The target is an HTH hxlR-type domain-containing protein: MKKTKLSSTNQVNKTYLEDVCMGAYALGIIGSRWKFSIFFYLKDRPMRFSELKQSVQGITERMLALNLTEMERDKLLTRTVFAEVPVRVVYELTPIGMALTPVWDQLGNWGMQHKDIVSEDESKSM

Our starting antibody Fv, numbered sequentially along each chain: VH: QVQLVQSGAEVKKPGSSVKVSCKASGGSSEDDFVHWVRQAPGQGLEWMGEILPEYGITDYNQRFKGRVTITADESTSTAYMELSSLRSEDTAVYYCARDNLSRGTLAIPIWGQGTLVTVSS VL: DIVMTQTPLSLSVTPGQPASISCRSSQSLLYDNYRNFLHWYLQKPGQSPQLLIYEASNRFSGVPDRFSGSGSGTDFTLKISRVEAEDVGVYYCMQSFGDPFTFGQGTKLEIK

Structure prediction before any mutation:
């Protein structure tokens, strides 16, 4: 029997897919364009909020805060508060967060192949 | 369980300033944005700005640029909104509210009781 | 600014009957291919706004299941399957997608 809670179509569809497919579960965790950009910088070193804001092109502070909160909840990173004046807060990927490196690399490679195919077809059609 | 308690009603003259306080109790508000929203009598809701106390990050509705200042004091769990150069059109109920950033959403579930600010000669 | 347009602006409903409120945004509120940064609030007479539905379709804790939200992109609907006397007040949609956050004009719901 499927879950009978909530009449929300969005919640029902998401929950069902994540129950039956680990790929769908993973996409629910990583499927934000901002999270790849945040990962891209954090994979090299821990970073402060302000450093990430300067590095991730086009992100607002509000969206950065939201994505960092989600990534911390999902255990992809930790934040550490250093007792300094002013207080220093630093974000760092966890081991499971860092383990996404080959996943992102393969997605990027597939994305390049797909973009080349779509762009080539459009050029021939014109 | 977080509750937001605001300072009491105020009557102000045009050209003056008002500072409304918003104290959080029953939990920490440091991890969520504190928002300020106003409602003129018989009118809808208007977002004024926000602060994320942990990082000291503020953002303001450009309609209020130069007139609104939002601050927070973490030691007392209190946020403040100051509106300067008051006009009669600023007569409204001023709400503070807290979002659910710490739970991964920007919905705003927790609202203070509101503070009536009356601007009259 | 993202303009939020609610229809109708006023509803008069017989108790036990359904009600439906529409909210339309001037641009898409769809964030990451399935999350819509659109929220519904009820402001009962003399009270602060209270959250009913977040992210278009998720019922907030403690909200009765007669309230439901649907829609995506620019068109959103709040439905009340059976209106009760305690449901009177003004309903607002709000977007948290853009800067600034903006609200619809409100829909006043009354009992016939």
């Amino acid at each position: 029997m499927k879950k009978t809670k909530l009449s929300s179509t969005n919640q029902v569809n998401k929950t069902y897919l994540e129950d039956v497919c680990m790929g769908a579960y993973a996409l629910g965790i990583i499927g934000s364009r901002w999270k790849f950009s945040i990962f891209f910088y954090l994979k090299d070193r821990p970073m402060r909020f302000s450093e990430l804001k300067q590095s991730v092109q086009g992100i607002t502070e509000r969206m950065l805060a939201l994505n960092l909160t989600e990534m911390e909840r999902d255990k992809l990173l930790t934040r550490t508060v250093f007792a300094e004046v002013p207080v220093r807060v630093v974000y760092e990927l966890t081991p499971i967060g860092m383990a996404l490196t080959p996943v992102w690399d393969q997605l990027g490679n597939w994305g390049m192949q797909h973009k080349d195919i779509v762009s080539e077809d459009e050029s021939k059609s014109m | 369980q977080v509750q937001l308690v605001q300072s009491g009603a105020e009557v102000k003259k045009p050209g003056s300033s008002v500072k409304v306080s918003c104290k959080a109790s029953g939990g920490s508000s440091e991890d969520d944005f504190v928002h300020w929203v106003r409602q003129a009598p018989g009118q809808g809701l208007e977002w004024m700005g926000e602060i994320l106390p942990e990082y000291g990050i503020t953002d303001y509705n450009q309609r209020f640029k130069g007139r609104v200042t939002i601050t927070a004091d973490e030691s007392t769990s209190t946020a403040y909104m100051e509106l300067s150069s008051l006009r009669s059109e600023d007569t409204a109920v001023y709400y503070c509210a807290r979002d659910n950033l710490s739970r991964g959403t920007l919905a705003i579930p927790i609202w203070g009781q509101g503070t009536l600010v009356t601007v009259s000669s | 600014d993202i303009v939020m347009t609610q229809t109708p602006l006023s509803l008069s409903v017989t108790p036990g009957q359904p009600a439906s409120i529409s909210c339309r945004s001037s641009q898409s509120l769809l964030y990451d291919n399935y999350r819509n940064f659109l929220h519904w609030y009820l402001q009962k007479p003399g009270q602060s706004p209270q959250l009913l539905i977040y992210e278009a379709s998720n019922r907030f804790s403690g909200v009765p299941d007669r309230f439901s939200g649907s829609g995506s992109g620019t068109d959103f609907t709040l439905k009340i399957s059976r209106v009760e006397a305690e449901d009177v007040g003004v309903y607002y949609c709000m977007q948290s997608f853009g800067d600034p956050f903006t609200f619809g004009q409100g829909t006043k719901l009354e009992i016939k």

Every structure and every effect on binding here is a computer prediction, and none is measured.

## Candidate 1

We begin with two heavy-chain swaps, Ile57 to Val and Gly104 to Ser. Ile57 rests against target Phe49 and Glu61, while Gly104 skims the target helix around Thr69. Were the binder to take on both, predicted binding would be about unchanged.

Valine keeps both partners and serine stays peripheral, which may explain the tie. The starting design remains the template, the best so far, on which each candidate is built.

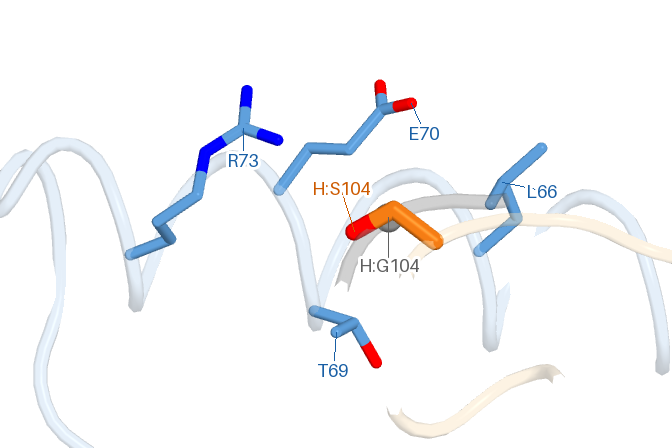
Heavy-chain Gly104 to Ser beside target Leu66, Thr69, Glu70 and Arg73, with old in gray, new in orange and target in blue. These views use one predicted model apiece and draw its polar contacts as dashes; the text counts only contacts that most of the models share.

## Candidate 2

Next come heavy-chain Leu106 to Ala and light-chain Tyr54 to Ser. The leucine, in CDR-H3, leans on target Arg62 and Leu66; the framework tyrosine has no steady partner. The pair is predicted to render the binder far less potent than the template.

The complex cannot be modelled reliably, but alanine plausibly leaves a hydrophobic gap.

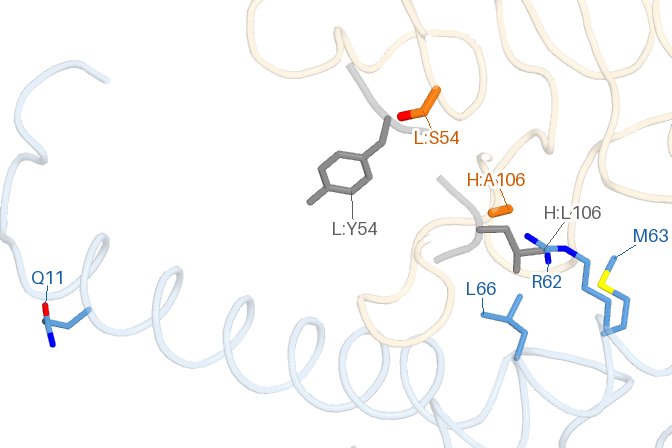
Heavy-chain Leu106 to Ala and light-chain Tyr54 to Ser, with target Gln11, Arg62, Met63 and Leu66.

## Candidate 3

Now take heavy-chain Arg103 to Trp and light-chain Arg35 to His. Arg103 grazes target Arg73, and Arg35 forms a salt bridge with target Glu70. The computed call: far worse.

No dependable structure emerges. Histidine is shorter and mostly uncharged, so I suspect a lost bridge, though the bulky tryptophan could contribute.

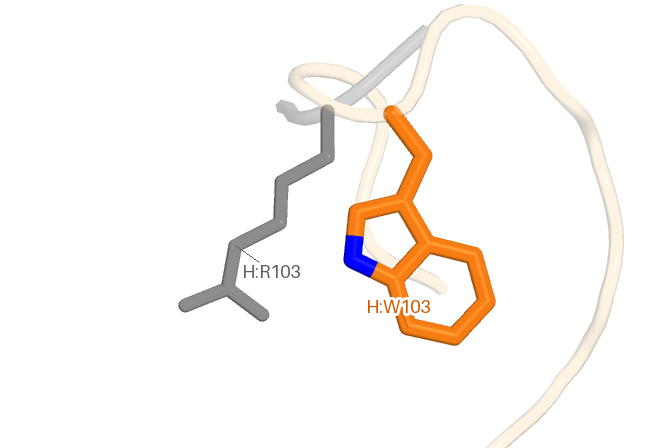
Heavy-chain Arg103 to Trp, laid onto the template's pose, with no target residue near enough to draw.

## Candidate 4

The binder is altered by light-chain Tyr34 to Gly and Phe37 to Met, both in CDR-L1. Tyr34 lies against target Lys14, and Phe37 against target Met63 and Leu66. Its modelled grip stays about as it was.

Glycine loses the contact and methionine only brushes Leu66, so neither ring seems essential. New contacts elsewhere, including heavy-chain Phe33 with target Ala65, may compensate. We keep the template.

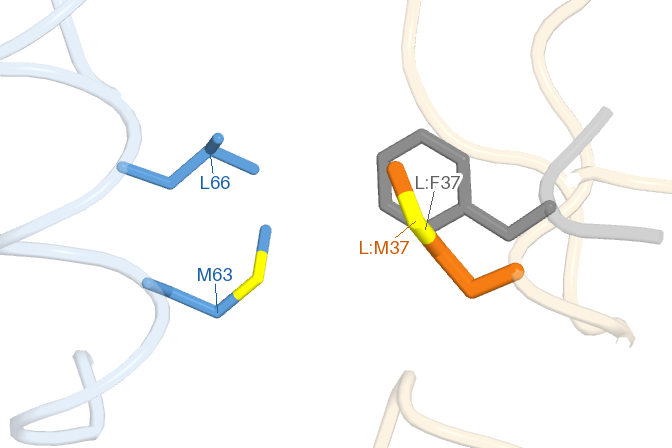
Light-chain Phe37 to Met beside target Met63 and Leu66.

## Candidate 5

In CDR-L2 we have light-chain Ser57 to Gln and Asn58 to His. Ser57 grazes target Ser8 and Gln11, and Asn58 hydrogen-bonds to that glutamine. The prediction flags this pair as probably indistinguishable from the template, which stays.

Neither new residue holds a steady contact, suggesting that this edge of the interface contributes little.

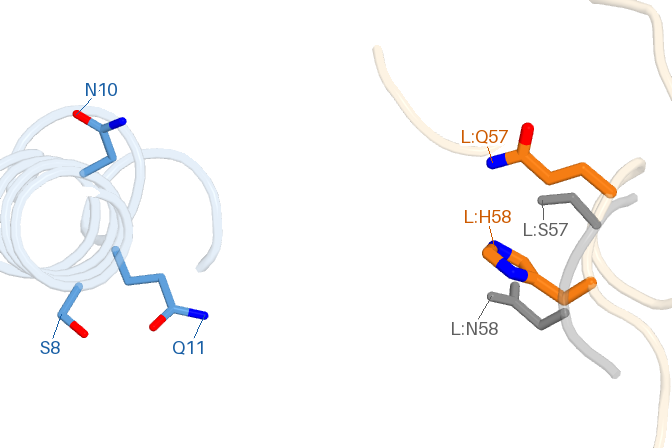
Light-chain Ser57 to Gln and Asn58 to His, near target Ser8, Asn10 and Gln11.

## Candidate 6

Consider heavy-chain Glu54 to Gly and Leu101 to Phe. Glu54 pairs with target Arg79, while Leu101 sits on target Ala65 and Leu66. For predicted binding, the combination is harmful.

The new contacts are uncertain. Glycine gives up a salt bridge and adds flexibility, and phenylalanine may crowd the helix; we cannot separate these effects.

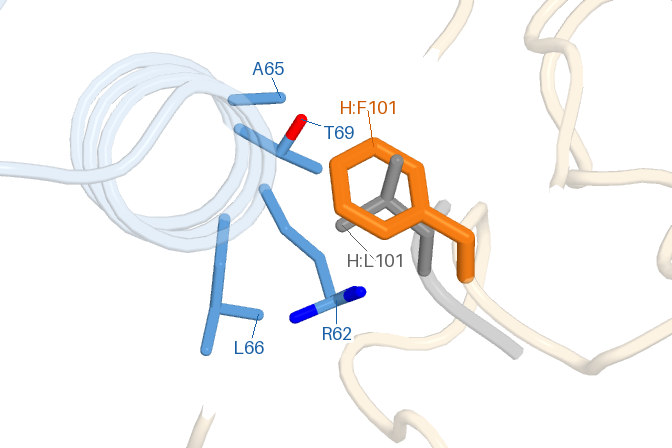
Heavy-chain Leu101 to Phe among target Arg62, Ala65, Leu66 and Thr69.

## Candidate 7

Here the swaps are heavy-chain Leu101 to Thr and light-chain Phe37 to His. Between them, the old residues cover target Met63, Ala65 and Leu66. Were the binder to adopt both, we would expect a large loss of binding.

The binder cannot be placed with confidence. Both replacements are more polar, which probably suits this greasy patch poorly.

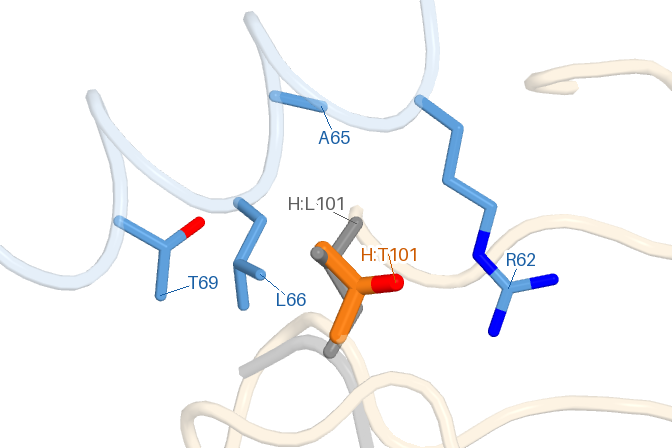
Heavy-chain Leu101 to Thr among target Arg62, Ala65, Leu66 and Thr69.

## Candidate 8

What about heavy-chain Leu52 to Ile and Gly104 to Trp? Leu52 just reaches target Ala65, and Gly104 skims target Leu66, Thr69, Glu70 and Arg73. By prediction, these swaps may leave the binder less potent than the template.

We get no trustworthy pose. Serine is tolerated at position 104, so tryptophan may simply be too large, although the isoleucine could also matter.

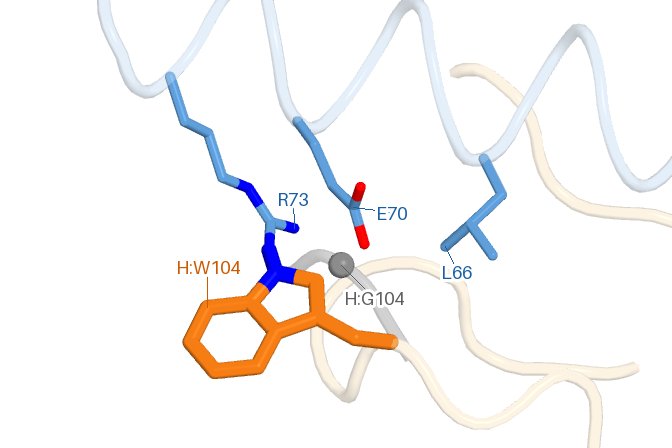
Heavy-chain Gly104 to Trp beside target Leu66, Glu70 and Arg73.

## Candidate 9

Heavy-chain Ile57 to Val returns, with light-chain Asp99 to Glu. Ile57 contacts target Phe49 and Glu61, and Asp99 bridges to target Arg62. The predicted verdict: worse.

Valine loses Phe49 this time, while glutamate keeps the bridge and also lies against Arg62. Since the valine is tolerated in candidate 1, suspicion falls on the longer acid, but its contacts don't explain the loss.

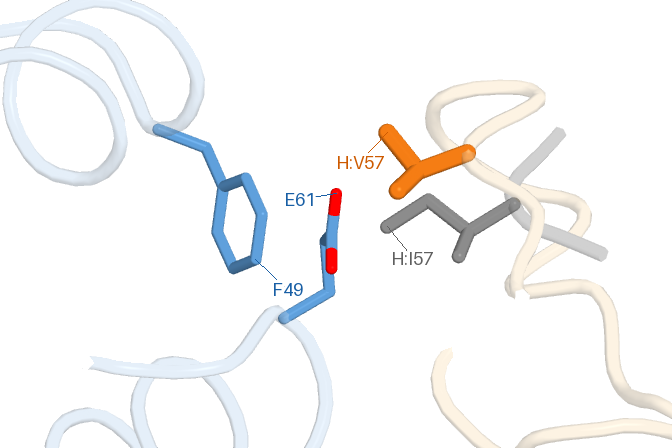
Heavy-chain Ile57 to Val beside target Phe49 and Glu61.

## Candidate 10

Now the binder is altered by heavy-chain Leu101 to Phe and light-chain Asp99 to Leu. Leu101 covers target Ala65 and Leu66, and Asp99 pairs with target Arg62. Its computed grip is thereby greatly loosened.

Without a reliable structure, we can only infer the cause: a ring may crowd the helix while the arginine loses a countercharge.

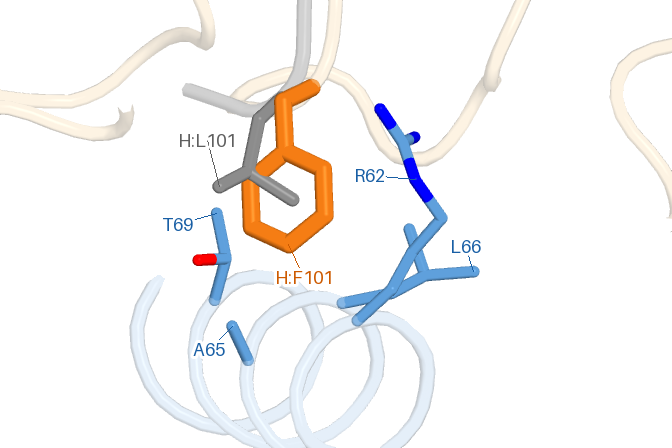
Heavy-chain Leu101 to Phe, with target Arg62, Ala65, Leu66 and Thr69.

## Candidate 11

Take heavy-chain Ser102 to Met and light-chain Gly98 to Asn. Ser102 brushes target Thr69, and the backbone of Gly98 hydrogen-bonds to target Arg62. The prediction flags this as probably far looser than the template.

The binding geometry is unresolved. Glycine may allow a backbone shape that asparagine disturbs, or methionine may lack room.

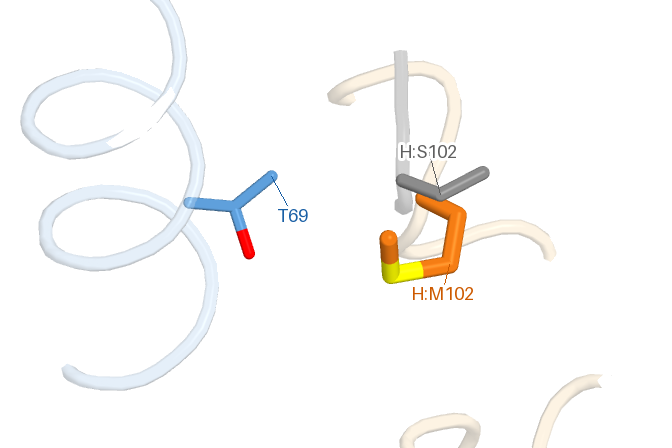
Heavy-chain Ser102 to Met beside target Thr69.

## Candidate 12

We turn to heavy-chain Thr58 to Asn and Leu106 to Ile. Thr58 grazes target Glu61, and Leu106 meets target Arg62 and Leu66. For modelled binding, the pair is detrimental.

Asparagine has no steady partner, while isoleucine keeps both of leucine's. Side-chain branching may matter, but the contacts offer no clear explanation.

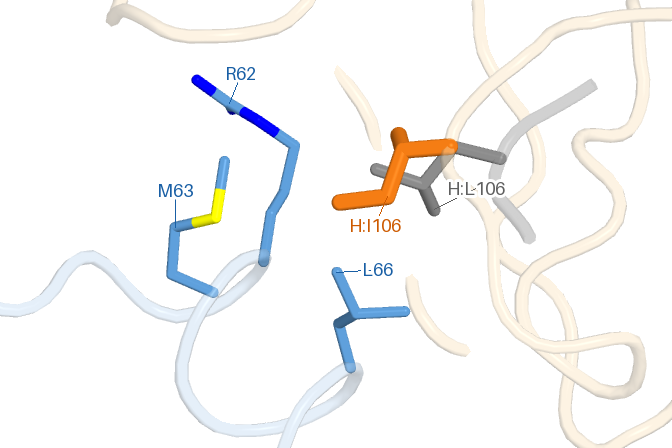
Heavy-chain Leu106 to Ile beside target Arg62, Met63 and Leu66.

## Candidate 13

In CDR-H2 come heavy-chain Glu54 to Ile and Ile57 to Val. Glu54 bridges to target Arg79, and Ile57 touches target Phe49 and Glu61. Were the binder to take these on, predicted binding would improve.

Ile54 trades the bridge for contact with Val89 on a target strand, and Val57 retains only Glu61. Light-chain Tyr31 also shifts from target Met63 to Leu66. Earlier pairs containing Val57 bring no gain, so hydrophobic packing by Ile54 is the likelier cause, though it is untested alone. Both swaps enter the template.

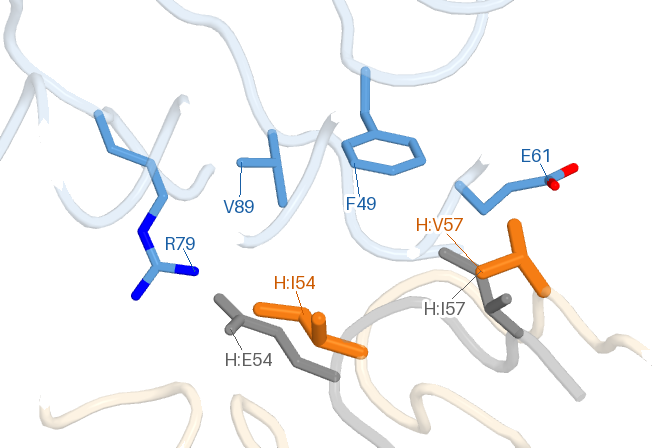
Heavy-chain Glu54 to Ile and Ile57 to Val, with target Phe49, Glu61, Arg79 and Val89.

## Candidate 14

On this template we try heavy-chain Glu30 to Phe and light-chain Phe37 to Met. Glu30 has no steady partner, and Phe37 rests on target Leu66. The binder is predicted to remain about equally potent.

Phe30 finds no partner either, and methionine again only brushes Leu66, apparently at little cost. Neither swap is kept.

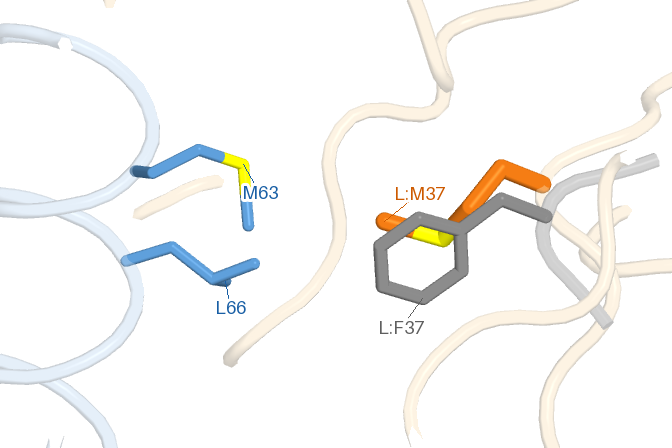
Light-chain Phe37 to Met near target Met63 and Leu66.

## Candidate 15

Next are heavy-chain Val34 to Ile and Tyr55 to His. Val34 makes no steady target contact; Tyr55 lies against target Phe49 and Val89 and hydrogen-bonds to target Tyr91. The computed call: better.

Histidine preserves those interactions and also nestles against Tyr91, while light-chain Tyr31 regains target Trp34 and Met63. The smaller ring may fit more snugly, though Ile34, still out of contact, could help by shaping its loop. Both join the template.

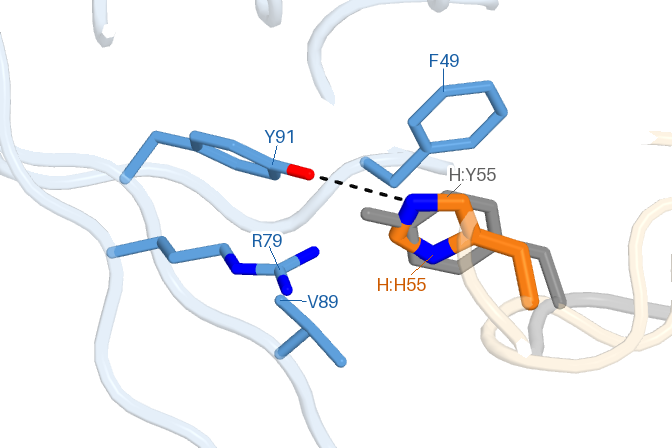
Heavy-chain Tyr55 to His among target Phe49, Arg79, Val89 and Tyr91.

## Candidate 16

The binder is altered by heavy-chain Arg103 to Glu and light-chain Asp99 to Glu. In this template, Arg103 grazes target Arg73, and Asp99 only brushes target Arg62. The predicted grip is loosened.

Glu103 finds no steady partner. Glu99 bridges to Arg62, but heavy-chain Asp59 loses its own bridge there, so the acids may compete. Both candidates carrying Glu99 fare worse, though neither isolates it.

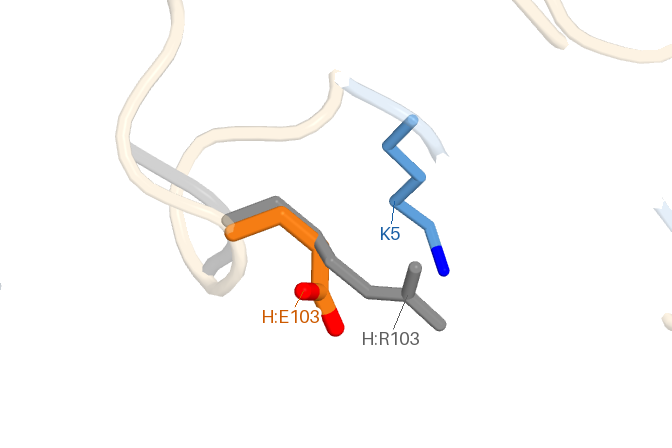
Heavy-chain Arg103 to Glu, with target Lys5.

## What the predictions favor

The best design is candidate 15, carrying heavy-chain Val34 to Ile, Glu54 to Ile, Tyr55 to His and Ile57 to Val. It is predicted to bind far better than the start, with moderate confidence in its interface.

Its sequence is: VH: QVQLVQSGAEVKKPGSSVKVSCKASGGSSEDDFIHWVRQAPGQGLEWMGEILPIHGVTDYNQRFKGRVTITADESTSTAYMELSSLRSEDTAVYYCARDNLSRGTLAIPIWGQGTLVTVSS VL: DIVMTQTPLSLSVTPGQPASISCRSSQSLLYDNYRNFLHWYLQKPGQSPQLLIYEASNRFSGVPDRFSGSGSGTDFTLKISRVEAEDVGVYYCMQSFGDPFTFGQGTKLEIK

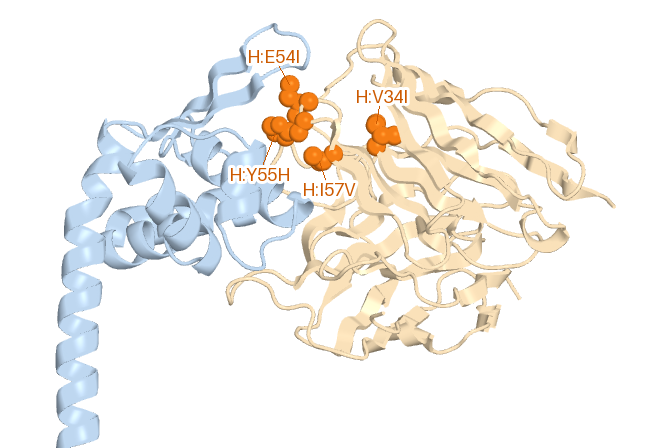
The final complex, target in pale blue and binder in pale orange, with changed side chains as orange spheres.

So what does this target want? The favored model surrounds target Arg62 with acids, heavy-chain Glu50 and Asp59, and with nonpolar side chains, heavy-chain Phe33 and Leu106 and light-chain Phe101. Heavy-chain Leu101 and light-chain Tyr31 cover the neighboring helical surface. Salt bridges join light-chain Arg35 to target Glu70 and heavy-chain Asp31 to target Arg79.

Toward target Val89 and Tyr91, the predictions favor a hydrophobic residue at heavy-chain 54 and a compact, hydrogen-bonding ring at 55. Light-chain 34, 37, 57 and 58 tolerate some change.

The swaps all come in pairs, so blame is tentative. Still, the predictions argue against replacing heavy-chain Leu101 or Leu106, putting great bulk at heavy-chain 104, or disturbing light-chain Arg35, Gly98 and Asp99, even by lengthening that last acid.